Reshaping an antibody interface against Immunity protein 50

The target was Immunity protein 50 from Gammaproteobacteria, or possibly one domain of it. The site was a patch of beta strands and neighboring loops, mixing histidines and serines with hydrophobic and acidic side chains.

Target sequence: MWFSNAIRNEQIKYMFNNEFDIRNIEFTGYEFHHHSLVTFSFICKNIPSVYPKKWENKGFNSISLILSMASIHSFESRGRKVGFICSPKIDSTHNASSIEIIHSDFHLSCNADFLTIEGITPGIDIRWD

Starting antibody Fv: VH: QVQLLESGAELARPGASVKLSCKASGYAFIYFLMQWVRQRPGQGLEWIGAILPIYNEIRYSQKFKGKATLTADTSSSTASMQLSSLASEDSAVYYCARVALGTEYWGQGTSVTVSS VL: DIQMTQSPSSLSASLGGKVTITCKANQDIKKLLAWYQHKPGKGPRLLIYYSSKLGSGISSRFSGSGSGRDYSFSISNLEPEDAATYYCLQRGSSSRTFGGGTKLEIK

Backbone model:
């Protein structure tokens, strides 16, 4: 599982019943922080069957997923725009992590020591109404 | 301007502990891996371990597990390494280094001498 | 921990010449290898990262190559200040490992 060795994976383990599918999610962009940490932002429209009970108090139709990689060893990015559906390829061990995002002529590759799940939060995406 | 100020030279007896410090300035301390490296007299470089302060994630060389303990104090931007159960083979120059993509900054080194 | 075998252990070369140093890992490290220069009384200096990329402010006289387990480092047009000990460092694991070093003397 892509999240098994990620930092802060407890939310997926205990609130999502150890399942969170990242196939066919929207990549909305990335941001460098101080040339040492990069965040990757995604919007998931495939609502998992198990999710935190407190989300039921608010209507939601999408899930924001924010990942980060820290202690970056390599970063390459080619392509024009983000905001596309993709299935990011994530490999993570206790010792090393990688992400690859490919869509048409867009190609991003990052290798780092650490992968972190920064947040998984409910939202309402009106673009799909 | 990134600066790493290492603590002063240490003299210690066998069996004692010492704590080396590396005070960082000129960059956002929590976002960068801080690594520790030593060189014993007449020998090559040895990688000891590293700490990523934002998550308090720590990695050690297998040789230095139980010997070295890495910490980071985000309020003072200071990384520290405690060396325990000192022996003569721990006499060395110890370096801290801030790791970043394609750019590294190294401290000047701290001499530790363990004498019986 | 990943083991690194660096060769040769020492090397002597003439000004203006070229030298090549190799490192071999005991497993695939996916180009996550760096090369350092170390002179007595100074901290190590990053020269090459990710197998072949120049560190910031590093002369193109330094070069690196390799993938998988086998990596090479070269210095062309040798200058007197190139006399130093050179080390590879594997970064394929967060528990990193230096090679044994290569002492370079300039005649």
């Amino acid at each position: 599982m892509w999240f098994s060795n990620a930092i802060r994976n407890e939310q997926i383990k205990y609130m999502f019943n150890n399942e969170f599918d990242i196939r066919n999610i929207e990549f909305t962009g990335y941001e460098f922080h101080h040339h040492s940490l990069v965040t990757f932002s995604f919007i998931c429209k495939n609502i998992p069957s198990v999710y935190p009970k407190k989300w039921e108090n608010k209507g939601f139709n999408s899930i924001s997923l924010i990942l980060s990689m820290a202690s970056i060893h390599s970063f390459e990015s080619r392509g024009r725009k983000v905001g596309f559906i993709c299935s990011p390829k994530i490999d993570s061990t206790h010792n090393a992590s990688s992400i690859e995002i490919i869509h048409s002529d867009f190609h991003l590759s990052c290798n780092a020591d650490f992968l972190t799940i920064e947040g998984i939060t409910p939202g309402i995406d009106i673009r799909w109404d | 301007q990134v600066q790493l100020l290492e603590s002063g030279a240490e003299l210690a007896r066998p069996g004692a502990s010492v704590k080396l410090s590396c005070k960082a300035s000129g960059y956002a301390f929590i976002y960068f891996l801080m690594q520790w490296v030593r060189q014993r007299p007449g020998q090559g470089l040895e990688w000891i371990g590293a700490i990523l302060p934002i998550y308090n994630e720590i990695r050690y060389s297998q040789k230095f597990k139980g010997k070295a303990t890495l910490t980071a104090d985000t309020s003072s931007s200071t990384a520290s390494m405690q060396l325990s159960s000192l022996a003569s083979e721990d006499s060395a120059v110890y370096y801290c280094a801030r790791v970043a993509l394609g750019t590294e900054y190294w401290g000047q080194g701290t001499s530790v001498t363990v004498s019986s | 921990d990943i083991q690194m075998t660096q060769s040769p252990s020492s090397l002597s070369a003439s000004l203006g010449g070229k030298v090549t140093i190799t490192c071999k890992a005991n497993q695939d490290i996916k180009k996550l290898l760096a090369w350092y220069q170390h002179k007595p009384g100074k901290g190590p200096r990053l020269l090459i990262y990710y197998s072949s990329k120049l560190g910031s402010g590093i002369s193109s006289r330094f070069s690196g190559s390799g993938s998988g387990r086998d990596y090479s480092f070269s210095i062309s047009n040798l200058e007197p200040e190139d006399a130093a000990t050179y080390y590879c460092l594997q970064r394929g694991s967060s528990s990193r490992t230096f090679g044994g070093g290569t002492k370079l003397e300039i005649k």

The structures and binding effects described here were all computed, and only experiments could confirm them. Antibody residues carry H: or L: for the heavy or light chain, numbered sequentially along each, while target residues have no prefix. Each variant was built on the working design, the best so far, and compared with it.

The first substitution was L:R91K in CDR-L3, where the arginine packed against His73. Predicted affinity rose, and this became the working design. Lysine kept the positive charge and the same contact, so the contacts did not explain the gain.

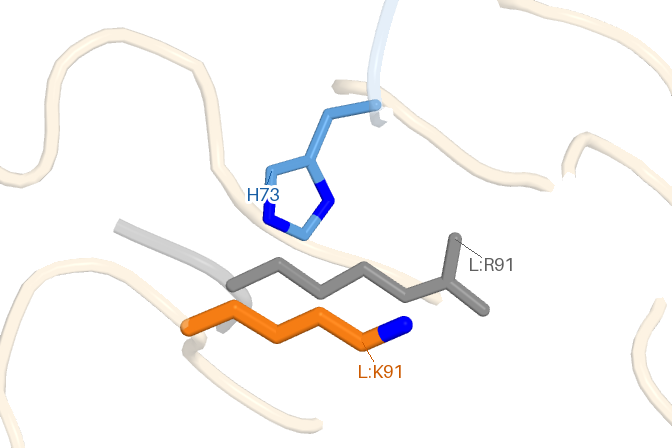
L:R91K beside His73, with the old side chain in gray, the new one in orange and the target in blue. Dashes in these pictures mark polar contacts in a single prediction; a bond that most other predictions lack is treated as absent in the text.

H:R59S/L:K91S shortened two basic residues: H:Arg59 in CDR-H2, which rested on Phe114, and L:Lys91, which lay against His73. Predicted affinity fell sharply, and the antibody had no reliable placement on the target. Serine was probably too short for these contacts, though either substitution could have been responsible.

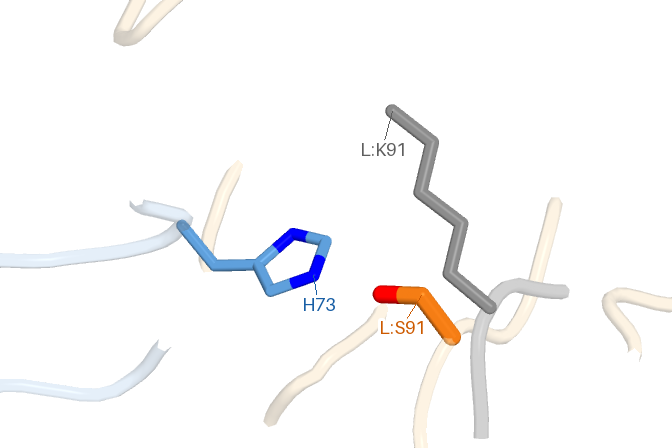
L:K91S with target His73.

H:I54E put an acid in CDR-H2, where the isoleucine only grazed Arg8 and Leu37. The result was a large drop in predicted affinity, with no dependable model of the complex. Those light contacts hardly accounted for it. Perhaps a charge was costly next to Leu37, or the isoleucine helped shape its loop.

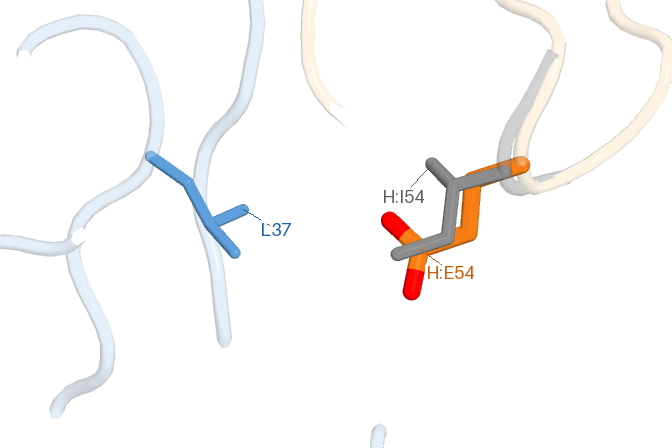
H:I54E with target Leu37.

H:L33H/L:K91Y placed rings where H:Leu33 in CDR-H1 met Ser71 and Phe114, and where L:Lys91 met His73. Predicted affinity fell steeply, and the binding arrangement became uncertain. A polar histidine may have suited Phe114 less than leucine did, or tyrosine may have crowded His73.

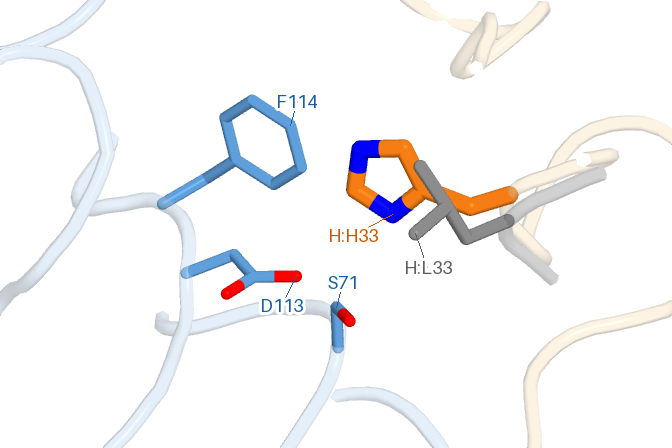
H:L33H, laid onto the earlier design's pose, with Ser71, Asp113 and Phe114.

L:S95Y/L:R96L changed neighbors in CDR-L3. The serine had no lasting target contact, while the arginine formed a salt bridge with Asp113. This variant had much lower predicted affinity and no convincing pose. Leucine could offer Asp113 neither a charge nor a hydrogen bond, although the added bulk at L:95 may also have mattered.

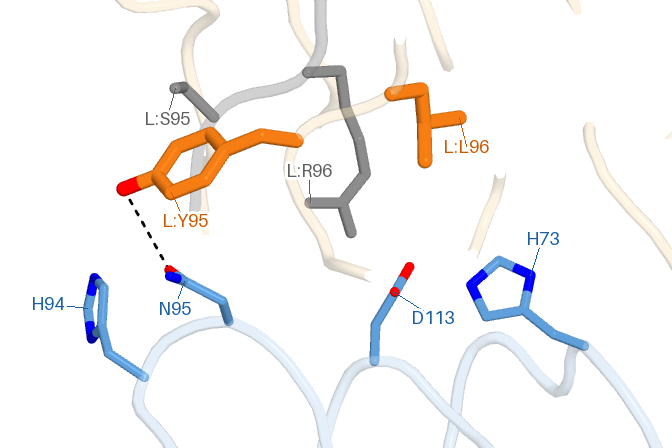
L:S95Y/L:R96L with His73, His94, Asn95 and Asp113.

In H:Y31H/L:K91Q, the original CDR-H1 tyrosine packed on His34 and made a backbone hydrogen bond to Ser36, and the lysine touched His73. Predicted affinity again fell a long way, leaving the complex poorly defined. A backbone bond needs no particular side chain, so the smaller ring or the lost charge at L:91 seemed likelier causes.

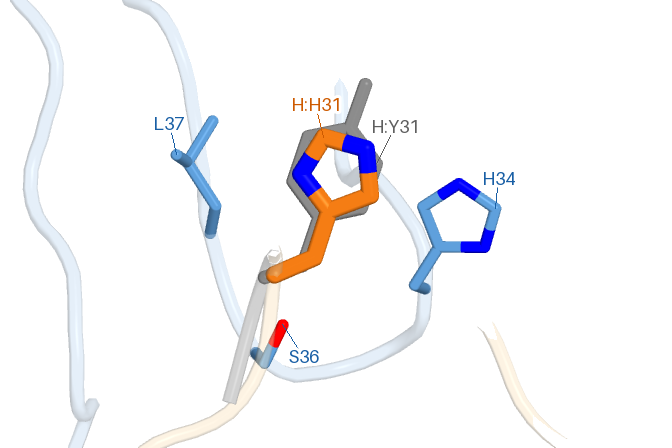
H:Y31H with His34, Ser36 and Leu37.

H:L52I/H:Y55L altered CDR-H2. H:Leu52 sat against Phe114, while H:Tyr55 contacted Ile7, Arg8, Leu37, Thr116 and Glu118 and hydrogen-bonded to Ser68 and Glu118. Predicted affinity fell. The isoleucine kept Phe114 and added Ala70, but the new leucine reached only Phe114. Elsewhere, L:Leu32 gained packing on Asn111 and L:Ser94 bonded to Asn95. Losing the tyrosine's broad ring and hydroxyl probably outweighed these gains, though neither substitution was tested alone.

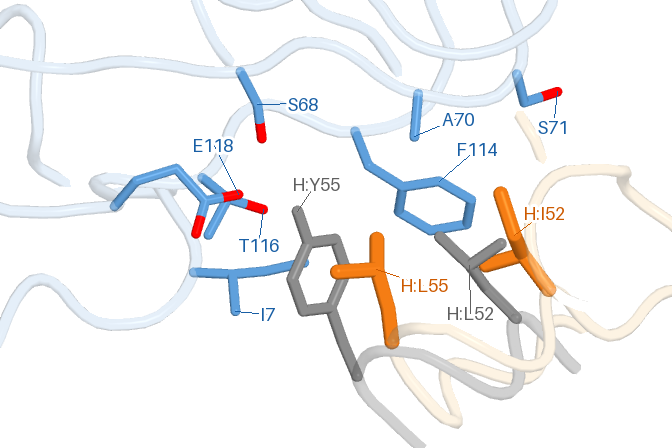
H:L52I/H:Y55L with Ile7, Ser68, Ala70, Ser71, Phe114, Thr116 and Glu118.

H:F32Y/H:L101V added a hydroxyl to the CDR-H1 ring lying on His34 and Ser36, and trimmed the CDR-H3 leucine lying on Ile72 and His73. A large fall in predicted affinity followed. Yet both residues kept their partners, the tyrosine added a hydrogen bond to the His34 backbone, and L:Ser94 made a backbone bond with Asn95. The contacts left this loss unexplained.

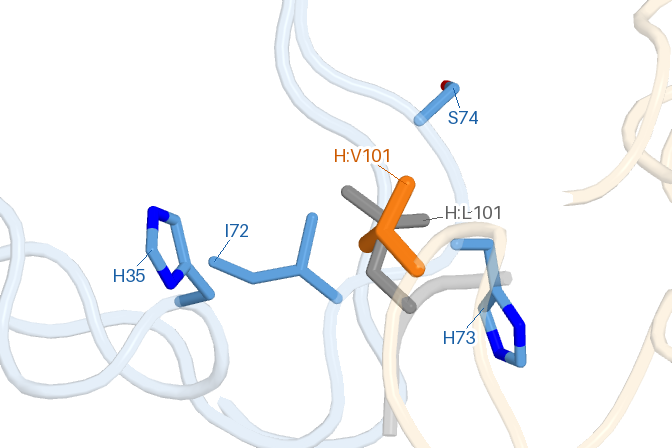
H:L101V with His35, Ile72, His73 and Ser74.

H:Y55R/H:E57Q replaced the tyrosine bonded to Ser68 and Glu118, along with a CDR-H2 glutamate that packed on Ile7 and Phe114. Predicted affinity dropped heavily. Glutamine preserved the glutamate's contacts, and the L:Ser94 backbone bond appeared again. The arginine touched Thr116 and formed a salt bridge with Glu118, but lost the Ser68 bond and lay close to Arg8. Repulsion from Arg8, possibly worsened by removing the nearby acid, may have outweighed the new bridge.

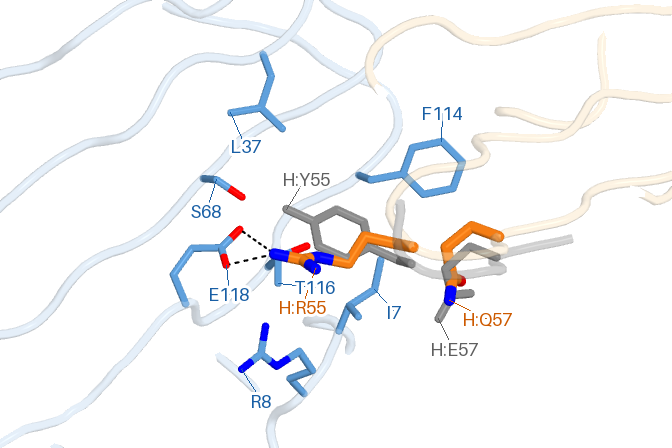
H:Y55R/H:E57Q with Ile7, Arg8, Leu37, Ser68, Phe114, Thr116 and Glu118.

L:K53R/L:G92K changed a CDR-L2 lysine that formed a salt bridge with Glu76 and a CDR-L3 glycine with no persistent contact. Predicted affinity rose, and both substitutions entered the working design. Arginine kept the bridge and also packed against Glu76, as its broad, flat guanidinium group might allow. The new lysine just brushed Asn95 and Ala96. Which contributed more could not be separated.

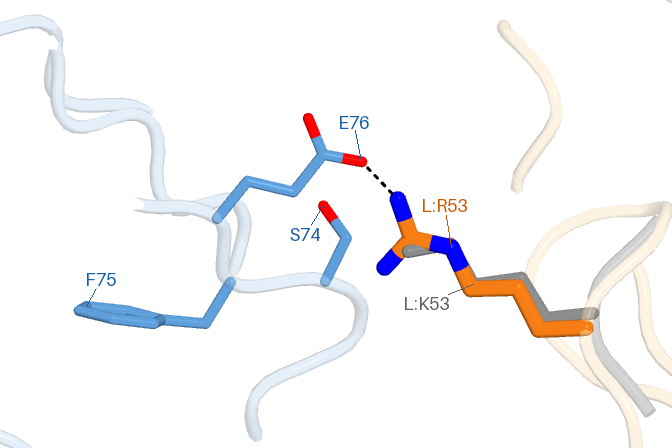
L:K53R with Ser74, Phe75 and Glu76.

L:R96Y put an aromatic residue in place of the arginine paired with Asp113. Up went the predicted affinity, and the tyrosine was carried forward. It hydrogen-bonded to Ser71, His73 and Asp113 and packed against the latter two. L:Ser94 gained a backbone bond with Asn95 and packing on Asp113, while L:Leu32 traded His73 for Asn111. A hydroxyl that can both donate and accept hydrogen bonds, held on a rigid ring, apparently suited this polar cluster better than the salt bridge had.

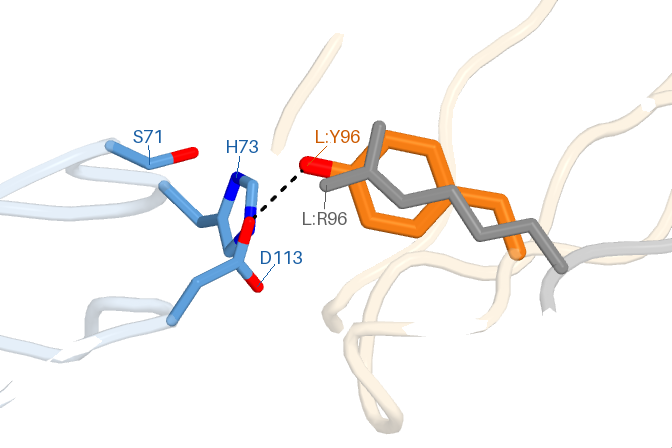
L:R96Y with Ser71, His73 and Asp113.

L:Y96M then exchanged that tyrosine, with its bonds to Ser71, His73 and Asp113, for a flexible, nonpolar side chain. Predicted affinity fell drastically, and no trustworthy pose remained. Like the leucine tried earlier, methionine had no hydrogen bond donor, suggesting that this position needed a polar partner for Asp113.

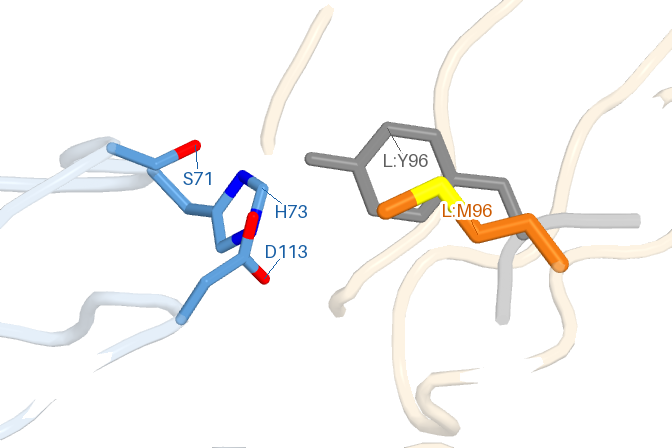
L:Y96M with Ser71, His73 and Asp113.

L:K91R restored the starting residue where lysine packed on His73. Predicted affinity was essentially unchanged, and the lysine stayed. Arginine made the same contact, so lysine's earlier advantage may have depended on its surroundings, which now included L:Lys92 and L:Tyr96.

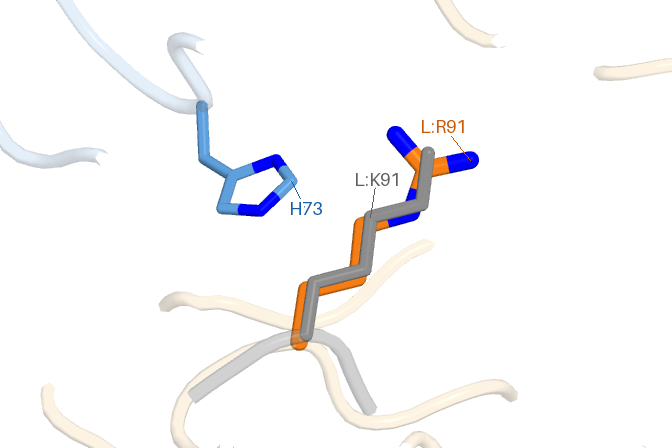
L:K91R with target His73.

H:L52V shortened the leucine resting on Phe114. This small edit brought a steep fall in predicted affinity, and the antibody could no longer be placed with confidence. Isoleucine had maintained the contact in an earlier variant, so valine's shorter reach seemed a likelier problem than its branching near the backbone.

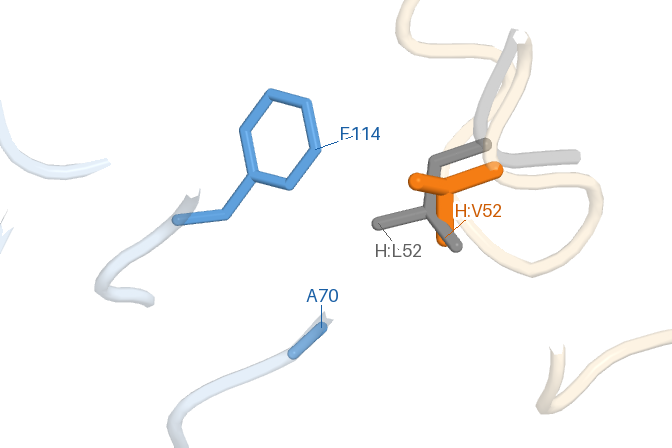
H:L52V with Ala70 and Phe114.

H:L101I/L:S93K changed the leucine on Ile72 and His73 and a CDR-L3 serine at the fringe of Asn95. Predicted affinity held about level, and the working design was retained. Isoleucine kept both partners and added Ser74, while lysine packed on Asn95. The extra contacts brought no evident net benefit.

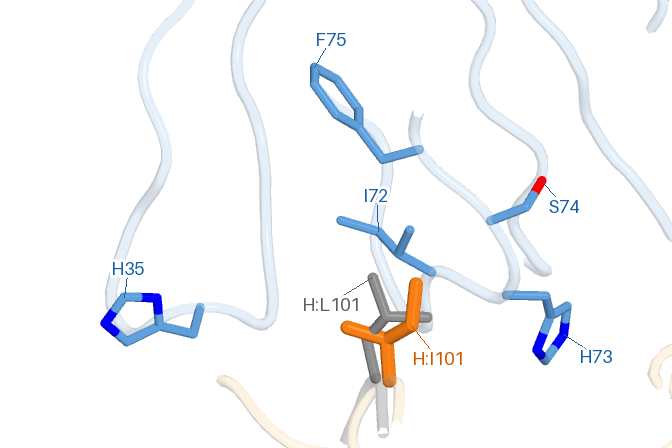
H:L101I with His35, Ile72, His73, Ser74 and Phe75.

The best design overall carried L:K53R/L:R91K/L:G92K/L:R96Y and an unchanged heavy chain. Its predicted affinity was far above that of the start, and its interface was modelled with confidence.

Final sequence: VH: QVQLLESGAELARPGASVKLSCKASGYAFIYFLMQWVRQRPGQGLEWIGAILPIYNEIRYSQKFKGKATLTADTSSSTASMQLSSLASEDSAVYYCARVALGTEYWGQGTSVTVSS VL: DIQMTQSPSSLSASLGGKVTITCKANQDIKKLLAWYQHKPGKGPRLLIYYSSRLGSGISSRFSGSGSGRDYSFSISNLEPEDAATYYCLQKKSSSYTFGGGTKLEIK

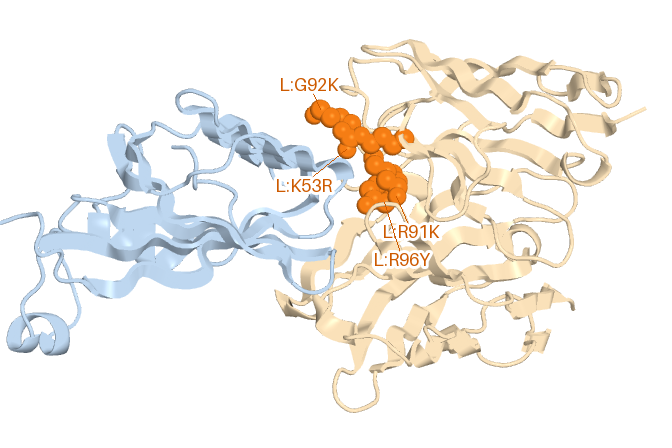
The final complex, with the target in pale blue, the antibody in pale orange and side chains that differ from the start as orange spheres.

On the heavy chain, the predictions favored hydrophobic packing around Phe114, supplied by H:Leu33 and H:Leu52 with H:Glu57 and H:Arg59 alongside. They favored tyrosine at H:55, bonding to Ser68, Thr116 and Glu118, the original aromatics at H:31 and H:32 against His34, and a leucine-sized side chain at H:101 against Ile72 and His73. On the light chain, they favored tyrosine at L:96 for Ser71, His73 and Asp113, a long basic residue at L:91 beside His73, and arginine at L:53 for Glu76, a gain seen only together with L:Lys92. L:Ser94 completed that side by bonding to Asn95.

The clearest things to avoid, each predicted from a single substitution, were valine at H:52, glutamate at H:54 and methionine at L:96. Paired substitutions argued more tentatively against a positive charge beside Arg8 and against neutral residues at L:91.